# Redesigning a nanobody against Micromonospora flavin reductase

The target is flavin reductase from Micromonospora, possibly a single domain of it: MVTVTRRPHTPIRPIWLCRACGHPWPCGEAKLALLAEYGQNRVSLFVYLAGAFGDAVDDLGKLHSGETPISGELFDRFLSWPSASSSAYRTARIEGSSPT

The starting nanobody, numbered sequentially along its chain: AVQLQASGGGFVQPGGSLRLSCAASGFTSGDYLMGWFRQAPGKEREFVSAIIWSSGSGYYADSVKGRFTISRDNSKNTVYLQMNSLRAEDTATYYCARSGYPIAVIGRSFGVFAVWGQGTQVTVSS

Predicted starting complex, target first:
Amino acid sequence: MVTVTRRPHTPIRPIWLCRACGHPWPCGEAKLALLAEYGQNRVSLFVYLAGAFGDAVDDLGKLHSGETPISGELFDRFLSWPSASSSAYRTARIEGSSPT
Amino acid sequence: AVQLQASGGGFVQPGGSLRLSCAASGFTSGDYLMGWFRQAPGKEREFVSAIIWSSGSGYYADSVKGRFTISRDNSKNTVYLQMNSLRAEDTATYYCARSGYPIAVIGRSFGVFAVWGQGTQVTVSS
């Protein structure tokens, strides 16, 4: 059934801002939702994000016609945040406990 | 320092129209993204529309697409939001905003919209 009444954090192409909050997609809420959806299936999550990254490179490149190519920060925006999803989650939880 | 001033809000009946304006003062050179957001009491601020300054290309949230039109006037450094077929759920305080960086760096992870104007109230009620 339709779940449109929820506030989905999905991208508005070709500018790749979150349709709900206007932050660059994936926003914080989108990241949480994707981790919940794909958590145990890291390969599928990376495949999905790689597809989105390719689309974003194309879309944003067209917005900057004749400009310098999109920087490696776009790669990091889409693909670096789940790179050690188990490790990153464990590290974040450890940092929240006690520094050494 | 760039400052934004939103205006044009008011009371309107369902099905009516309003035109919001966002005048920018200060430094405006470069190809920035301008946007409209709205916030109803007790709700999170939500995206409404955005425009690429140089091209005039507009983008819209699904809830307003086909009803709202964003545009700009280079000579007045002003962005407009034409709101047609207004509904009760469009009732909110509307804010305009500008990206902190030119469009060329929009791919970075930091927040895009960094300059915010004061809100203007839009109330749609019979």

All structures and binding effects described here come from computation, not from measurement.

## Ala104→Phe

Is Ala104→Phe in CDR3 likely to strengthen binding?

No, it is predicted to be neutral. Alanine grazes the target's His64 and Glu67, while phenylalanine rests against His64. The closer contact brings no evident benefit, so the starting nanobody remains the working design.

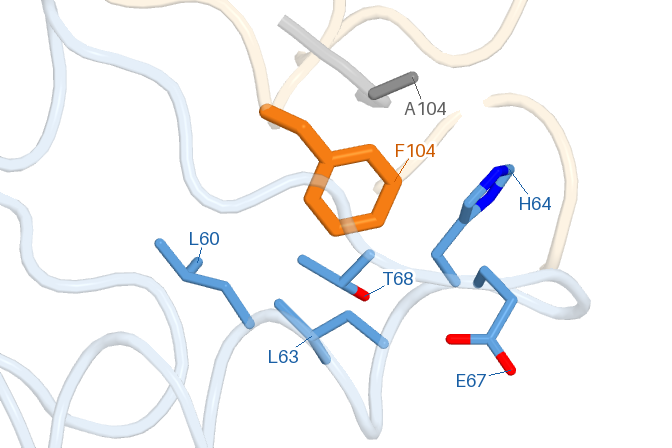
Ala104→Phe, with the old side chain gray, the new one orange, and target residues including His64 and Glu67 blue. Throughout, dashed lines are the polar contacts of just the one model drawn; the text follows the consensus of the predictions, so the two can differ.

## Ser109→Gly

What happens to binding with Ser109→Gly in CDR3?

Predicted binding stays put. Serine's faint contact with the target's Pro24 disappears, and the binder's Gly107 gains a backbone hydrogen bond to target Arg77. Serine stays, though its side chain seems to contribute little.

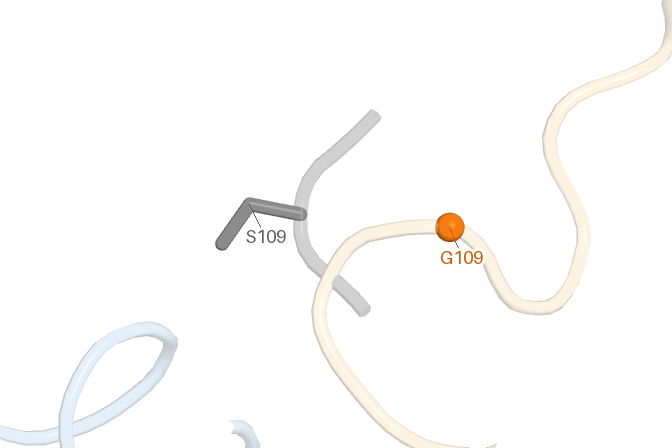
Ser109→Gly, with the old binder laid onto the new pose and no target residue near enough to draw.

## Phe113→Ala

Should Phe113→Ala in CDR3 be avoided?

Yes, predicted binding drops. Phenylalanine lies against the target's Leu17, and with alanine the nanobody has no reliable placement. A methyl group is probably too small to replace the ring in this hydrophobic contact.

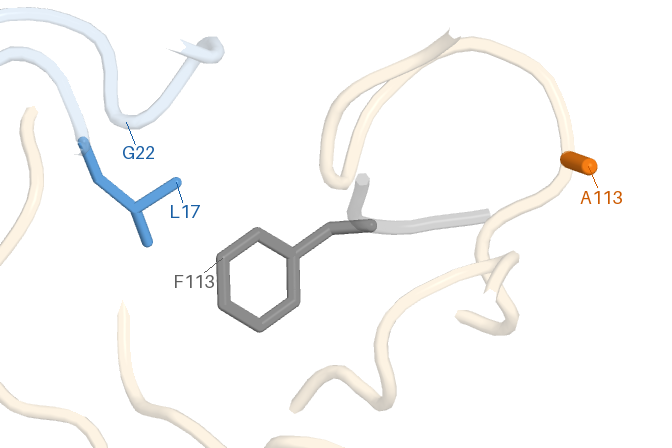
Phe113→Ala laid onto the earlier pose, beside target Leu17 and Gly22.

## Arg108→Ser

Would you keep the CDR3 replacement Arg108→Ser or drop it?

Either way; computed binding hardly shifts. Arginine's salt bridge to the target's Glu73 becomes a hydrogen bond from serine. The binder's Ile103 and Ala104 also settle against target Leu63 and His64, respectively, perhaps offsetting the lost charge pair. The working design keeps arginine.

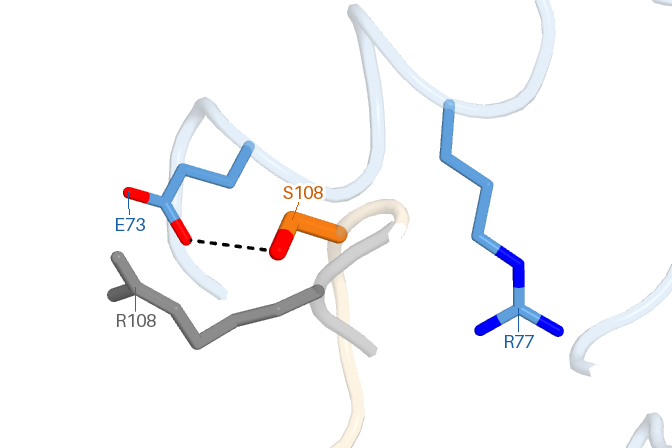
Arg108→Ser beside target Glu73 and Arg77.

## Tyr59→Ala

Is Tyr59→Ala in CDR2 likely to strengthen binding?

No, it is predicted to weaken it greatly. Tyrosine covers the target's Pro14 and Ile15, a nonpolar stretch of loop well suited to an aromatic ring. The alanine variant finds no convincing binding position, suggesting that this contact is an anchor.

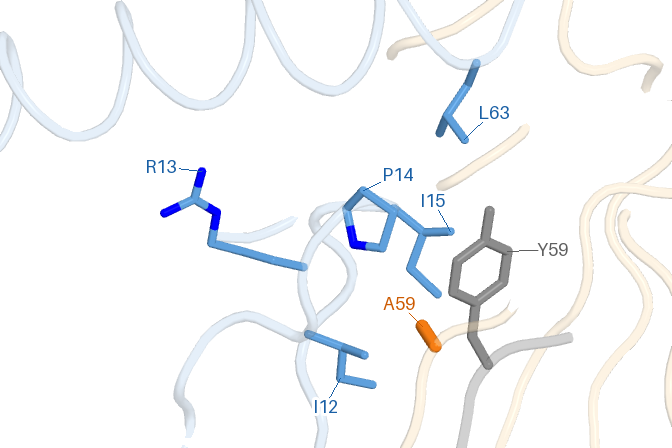
Tyr59→Ala among target residues including Pro14, Ile15 and Leu63.

## Val112→Gly

Suppose Val112→Gly is introduced in CDR3. What happens to binding?

Predicted binding increases, and this becomes the working design. Valine presses on the target's Leu17 and Pro24, whereas glycine only brushes them and Gly22. Hydrogen bonds appear elsewhere: binder Glu44 to target His9, binder Phe47 to target Arg19 through both backbones, and the backbone of binder Gly107 to target Arg77. Removing the side chain may let the nanobody seat itself better.

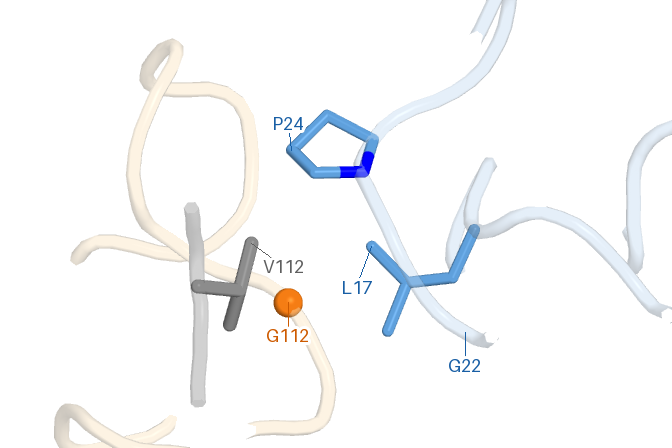
Val112→Gly beside target Leu17, Gly22 and Pro24.

## Leu33→Tyr/Tyr59→Asn/Ile103→Leu

Should Leu33→Tyr/Tyr59→Asn/Ile103→Leu, one replacement in each CDR, be avoided?

Yes, predicted binding drops sharply. In the working design, Leu33 skims the target's Ile15 and Leu17, Tyr59 rests on its Pro14, and the Ile103 backbone hydrogen-bonds to its His64. The variant cannot be placed with confidence. Losing the Tyr59 ring is a plausible cause, given the alanine result, but this trial cannot separate the replacements.

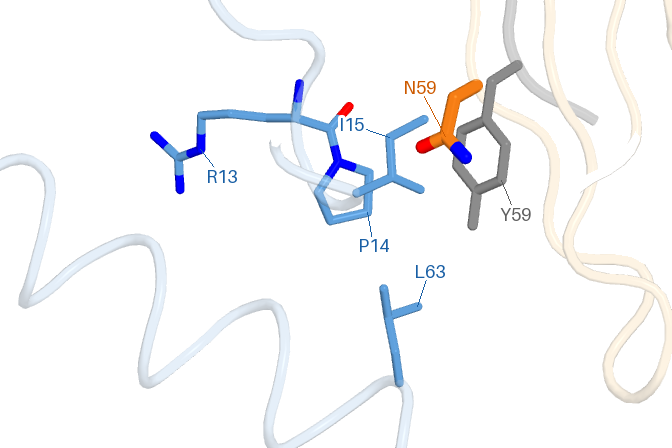
Tyr59→Asn among target Arg13, Pro14, Ile15 and Leu63.

## Leu33→Lys

Would you keep the CDR1 replacement Leu33→Lys or drop it?

Drop it; predicted binding suffers badly. Leucine makes only light contact with the target's Ile15 and Leu17, yet lysine leaves no dependable pose. Placing a charge beside these hydrophobic side chains is probably costly.

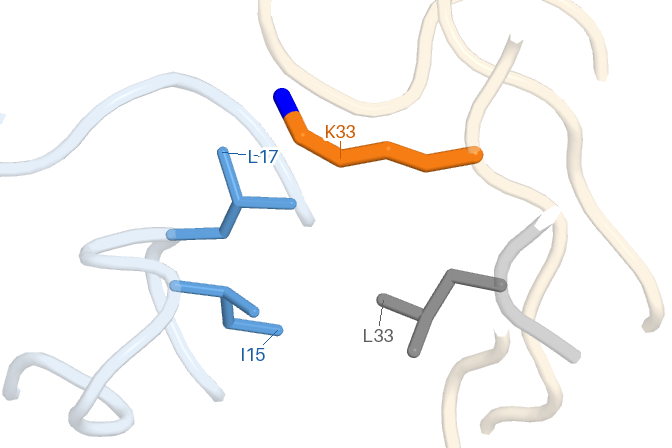
Leu33→Lys beside target Ile15 and Leu17.

## Ser109→Thr

Is Ser109→Thr in CDR3 likely to strengthen binding?

No, the modelled effect is neutral. Serine just reaches the target's Pro24, while threonine, with its extra methyl group, leans on Leu60 in a target helix. The exchange gives no clear advantage and is not carried forward.

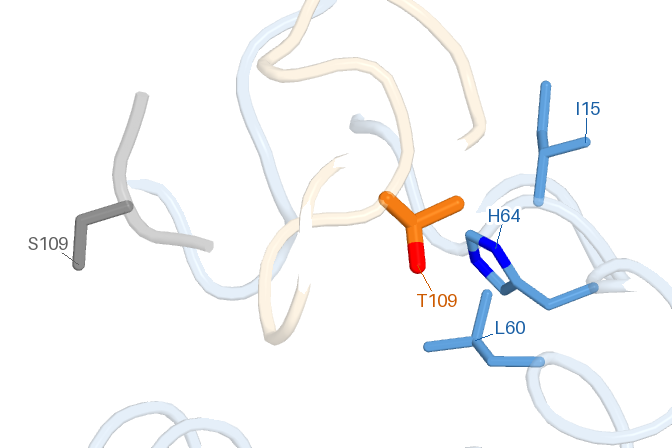
Ser109→Thr near target Ile15, Leu60 and His64, with the old binder laid onto the new pose.

## Phe113→Val

What happens to binding if Phe113→Val is introduced in CDR3?

Predicted binding decreases steeply. In the working design, Phe113 sits against the target's Leu17 and Gly22 and shares a backbone hydrogen bond with the latter. Valine yields no trustworthy pose. As alanine also falls short, the site seems to need the ring's reach or flat shape as well as its hydrophobicity.

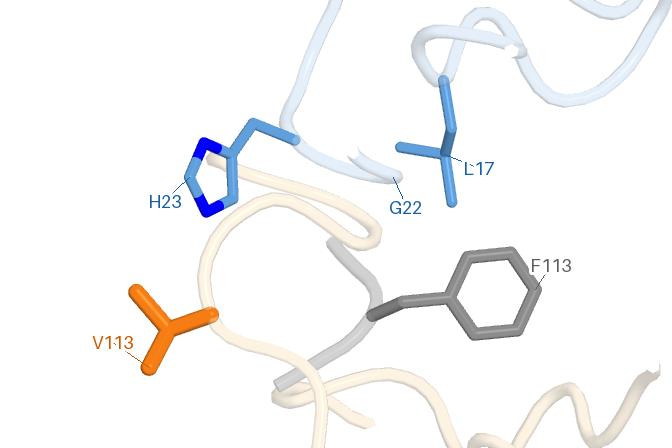
Phe113→Val laid onto the earlier pose, beside target Leu17, Gly22 and His23.

## Leu33→Tyr

Should Leu33→Tyr on its own be avoided?

Yes, computed binding drops. Tyrosine in this CDR1 position meets the target's Ile15 and Leu17 more fully than leucine does, and binder Tyr59 gains contact with Ile15 too. However, binder Gly107 loses its backbone hydrogen bond to target Arg77, so the larger ring may improve local packing at the expense of the fit elsewhere. The loss is milder than with Leu33→Tyr/Tyr59→Asn/Ile103→Leu, implying that at least one of the other replacements adds harm there.

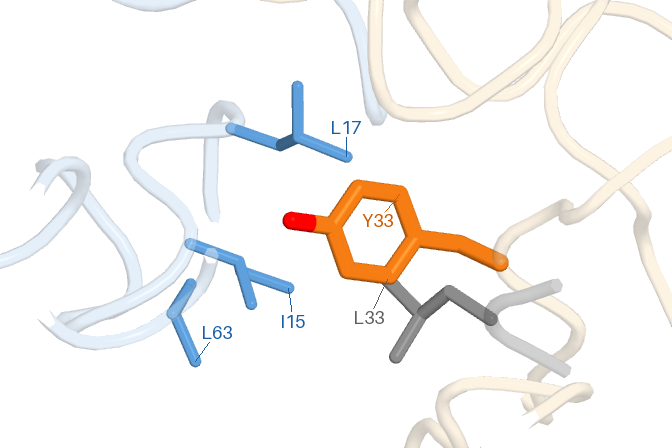
Leu33→Tyr beside target Ile15, Leu17 and Leu63.

## Ile103→Gly/Ser109→Ala/Gly112→Lys

Would you keep the CDR3 variant Ile103→Gly/Ser109→Ala/Gly112→Lys or drop it?

Drop it; predicted binding suffers. Position 103 goes from a backbone hydrogen bond with the target's His64 to a glancing touch, and position 109 loses its slight contact with target Pro24. Lys112 brushes that proline but no longer reaches target Leu17 or Gly22.

The nanobody also shifts. Its Glu44 and Phe113 lose their hydrogen bonds to the target, its Phe47 switches backbone partners from target Arg19 to Ala20, and its Ile52 meets target Ile15. No single replacement can be blamed.

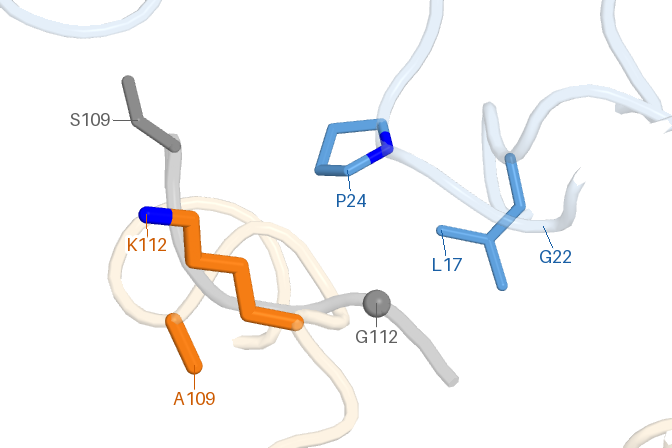
Gly112→Lys and Ser109→Ala with target Leu17, Gly22 and Pro24.

## Val105→Tyr/Ser109→Phe/Phe110→His

Is Val105→Tyr/Ser109→Phe/Phe110→His in CDR3 likely to strengthen binding?

Yes, it is predicted to, and all three replacements join Gly112 in the working design. Position 105 has no lasting target contact before or after, and position 110 still grazes the target's Pro24. Position 109 leaves that proline to lie against Glu73 and Arg77 on a target helix, whose side chains have nonpolar stems that can support a ring. Binder Ile106 also gains contact with target Leu60. The new packing could explain the gain, but the credit belongs to the set.

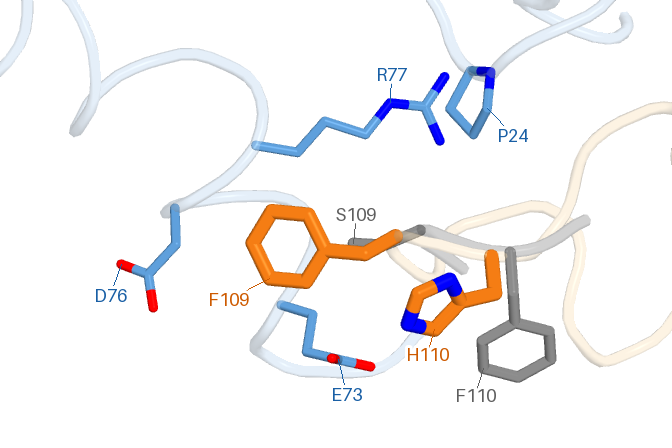
Ser109→Phe and Phe110→His with target Pro24, Glu73, Asp76 and Arg77.

## Gly112→Trp

What happens to binding with Gly112→Trp in CDR3?

Predicted binding decreases greatly. Where glycine skims the target's Leu17, Gly22 and Pro24, tryptophan presses on its His23 and Pro24, and the nanobody moves. Binder Leu33 gains packing with target Ile15, but binder Glu44 loses its hydrogen bond to target His9, and binder Ile106 loses its hold on target Leu17 and Arg77. The bulky ring appears to act as a wedge.

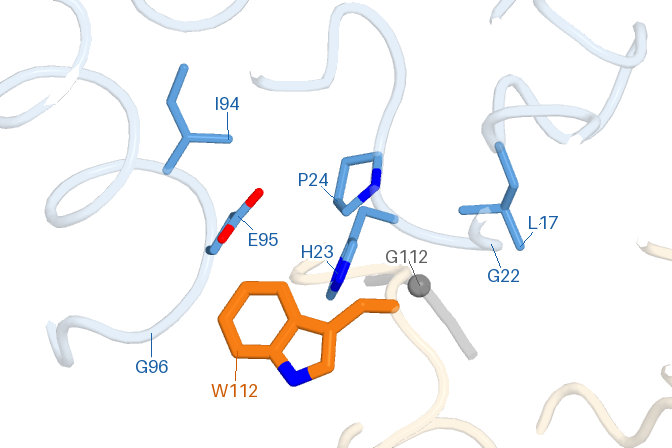
Gly112→Trp among target residues including Leu17, Gly22, His23 and Pro24.

## Gly112→Lys

Should Gly112→Lys on its own be avoided?

Yes, modelled binding drops sharply. Lysine gives up glycine's light contacts without finding a stable partner, and the neighboring Phe113 in CDR3 loses its backbone hydrogen bond to target Gly22. With valine, tryptophan and lysine all trailing glycine, this position seems to have little room for a side chain.

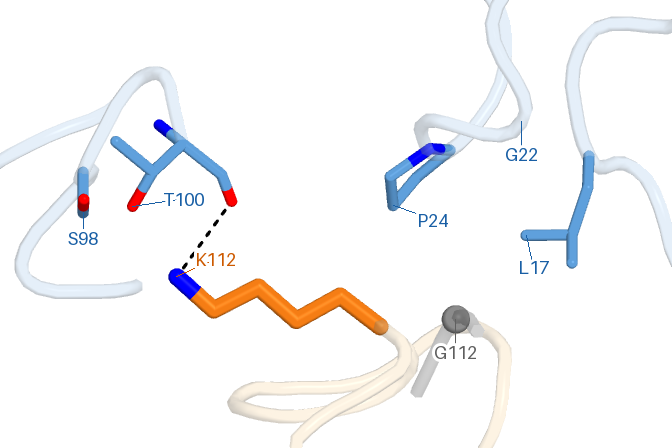
Gly112→Lys among target residues including Leu17, Gly22 and Pro24.

## Arg108→Ser beside Phe109

Would you keep or drop Arg108→Ser in the present working design?

Keep it; predicted binding improves, and serine is carried forward. Arginine lies against the target's Glu73 and forms a salt bridge with it, whereas serine only brushes target Pro24, Glu73 and Arg77. These contacts do not explain the gain. The same replacement is neutral in the starting nanobody, so a small residue may better suit the remodelled CDR3.

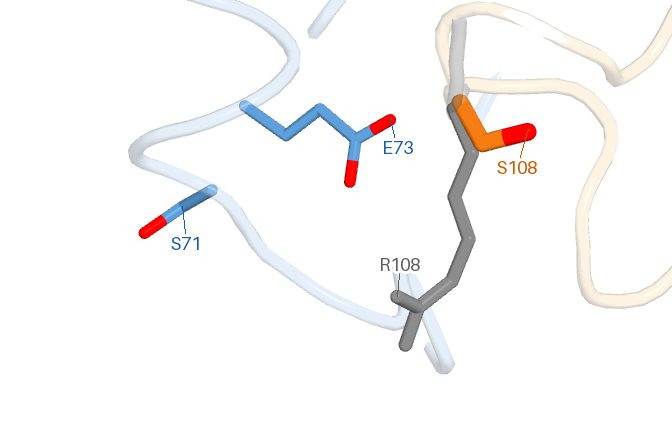
Arg108→Ser beside target Ser71 and Glu73.

## Ala104→Thr

Is Ala104→Thr in CDR3 likely to strengthen binding?

No, it is expected to weaken it, so alanine stays. Threonine retains faint contacts with the target's His64 and Glu67 but not Pro69, and binder Ile106 comes away from target Leu60. Since the starting nanobody tolerates phenylalanine here, size alone is an unlikely cause; branching close to the backbone may disturb the loop.

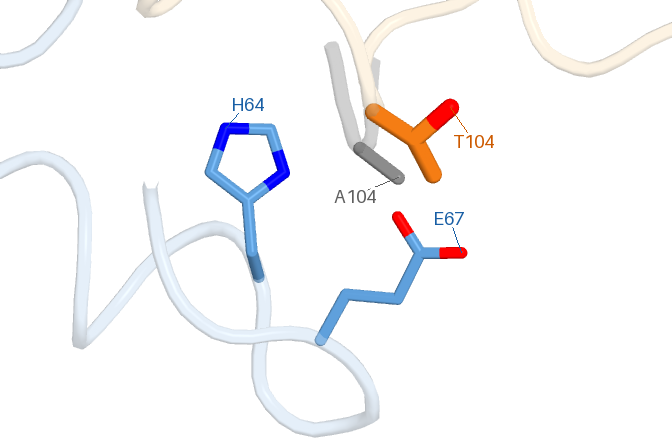
Ala104→Thr beside target His64 and Glu67.

## The final design and what the target favors

The best design carries Val105→Tyr/Arg108→Ser/Ser109→Phe/Phe110→His/Val112→Gly, all in CDR3. It is predicted to bind far better than the starting nanobody, with a confidently modelled interface.

Its sequence is: AVQLQASGGGFVQPGGSLRLSCAASGFTSGDYLMGWFRQAPGKEREFVSAIIWSSGSGYYADSVKGRFTISRDNSKNTVYLQMNSLRAEDTATYYCARSGYPIAYIGSFHGGFAVWGQGTQVTVSS

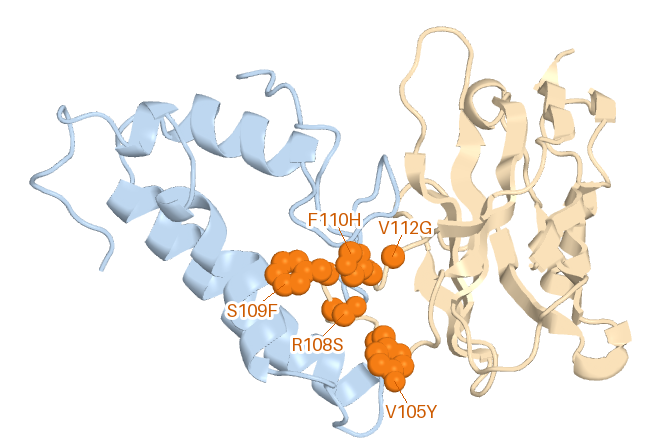
The final complex, with the target pale blue, the binder pale orange, and side chains that differ from the start as orange spheres.

The predictions favor aromatic residues at two binder positions: Tyr59, against the target's Pro14, Ile15 and Leu63, and Phe113, against its Leu17 and Gly22. The framework's Phe37, Glu44, Arg45 and Phe47 hold the target loop between His9 and Gly22, and binder Ile52 meets target Leu63, although no trial tests alternatives at these positions.

In CDR3, the predictions favor glycine at 112 and a loop shape that lets Ile106 reach target Leu17 and Leu60 while the Ile106 and Gly107 backbones hydrogen-bond to target Arg77. Binder Phe109, lying across target Glu73, Asp76 and Arg77, is favored together with the binder's Tyr105 and His110, and in that setting serine is preferred to arginine at 108.

They argue against shrinking the rings at binder positions 59 and 113, adding bulk at 112, placing lysine or tyrosine at 33, or using threonine at 104. Extra local packing is not favored when it costs hydrogen bonds elsewhere in the interface.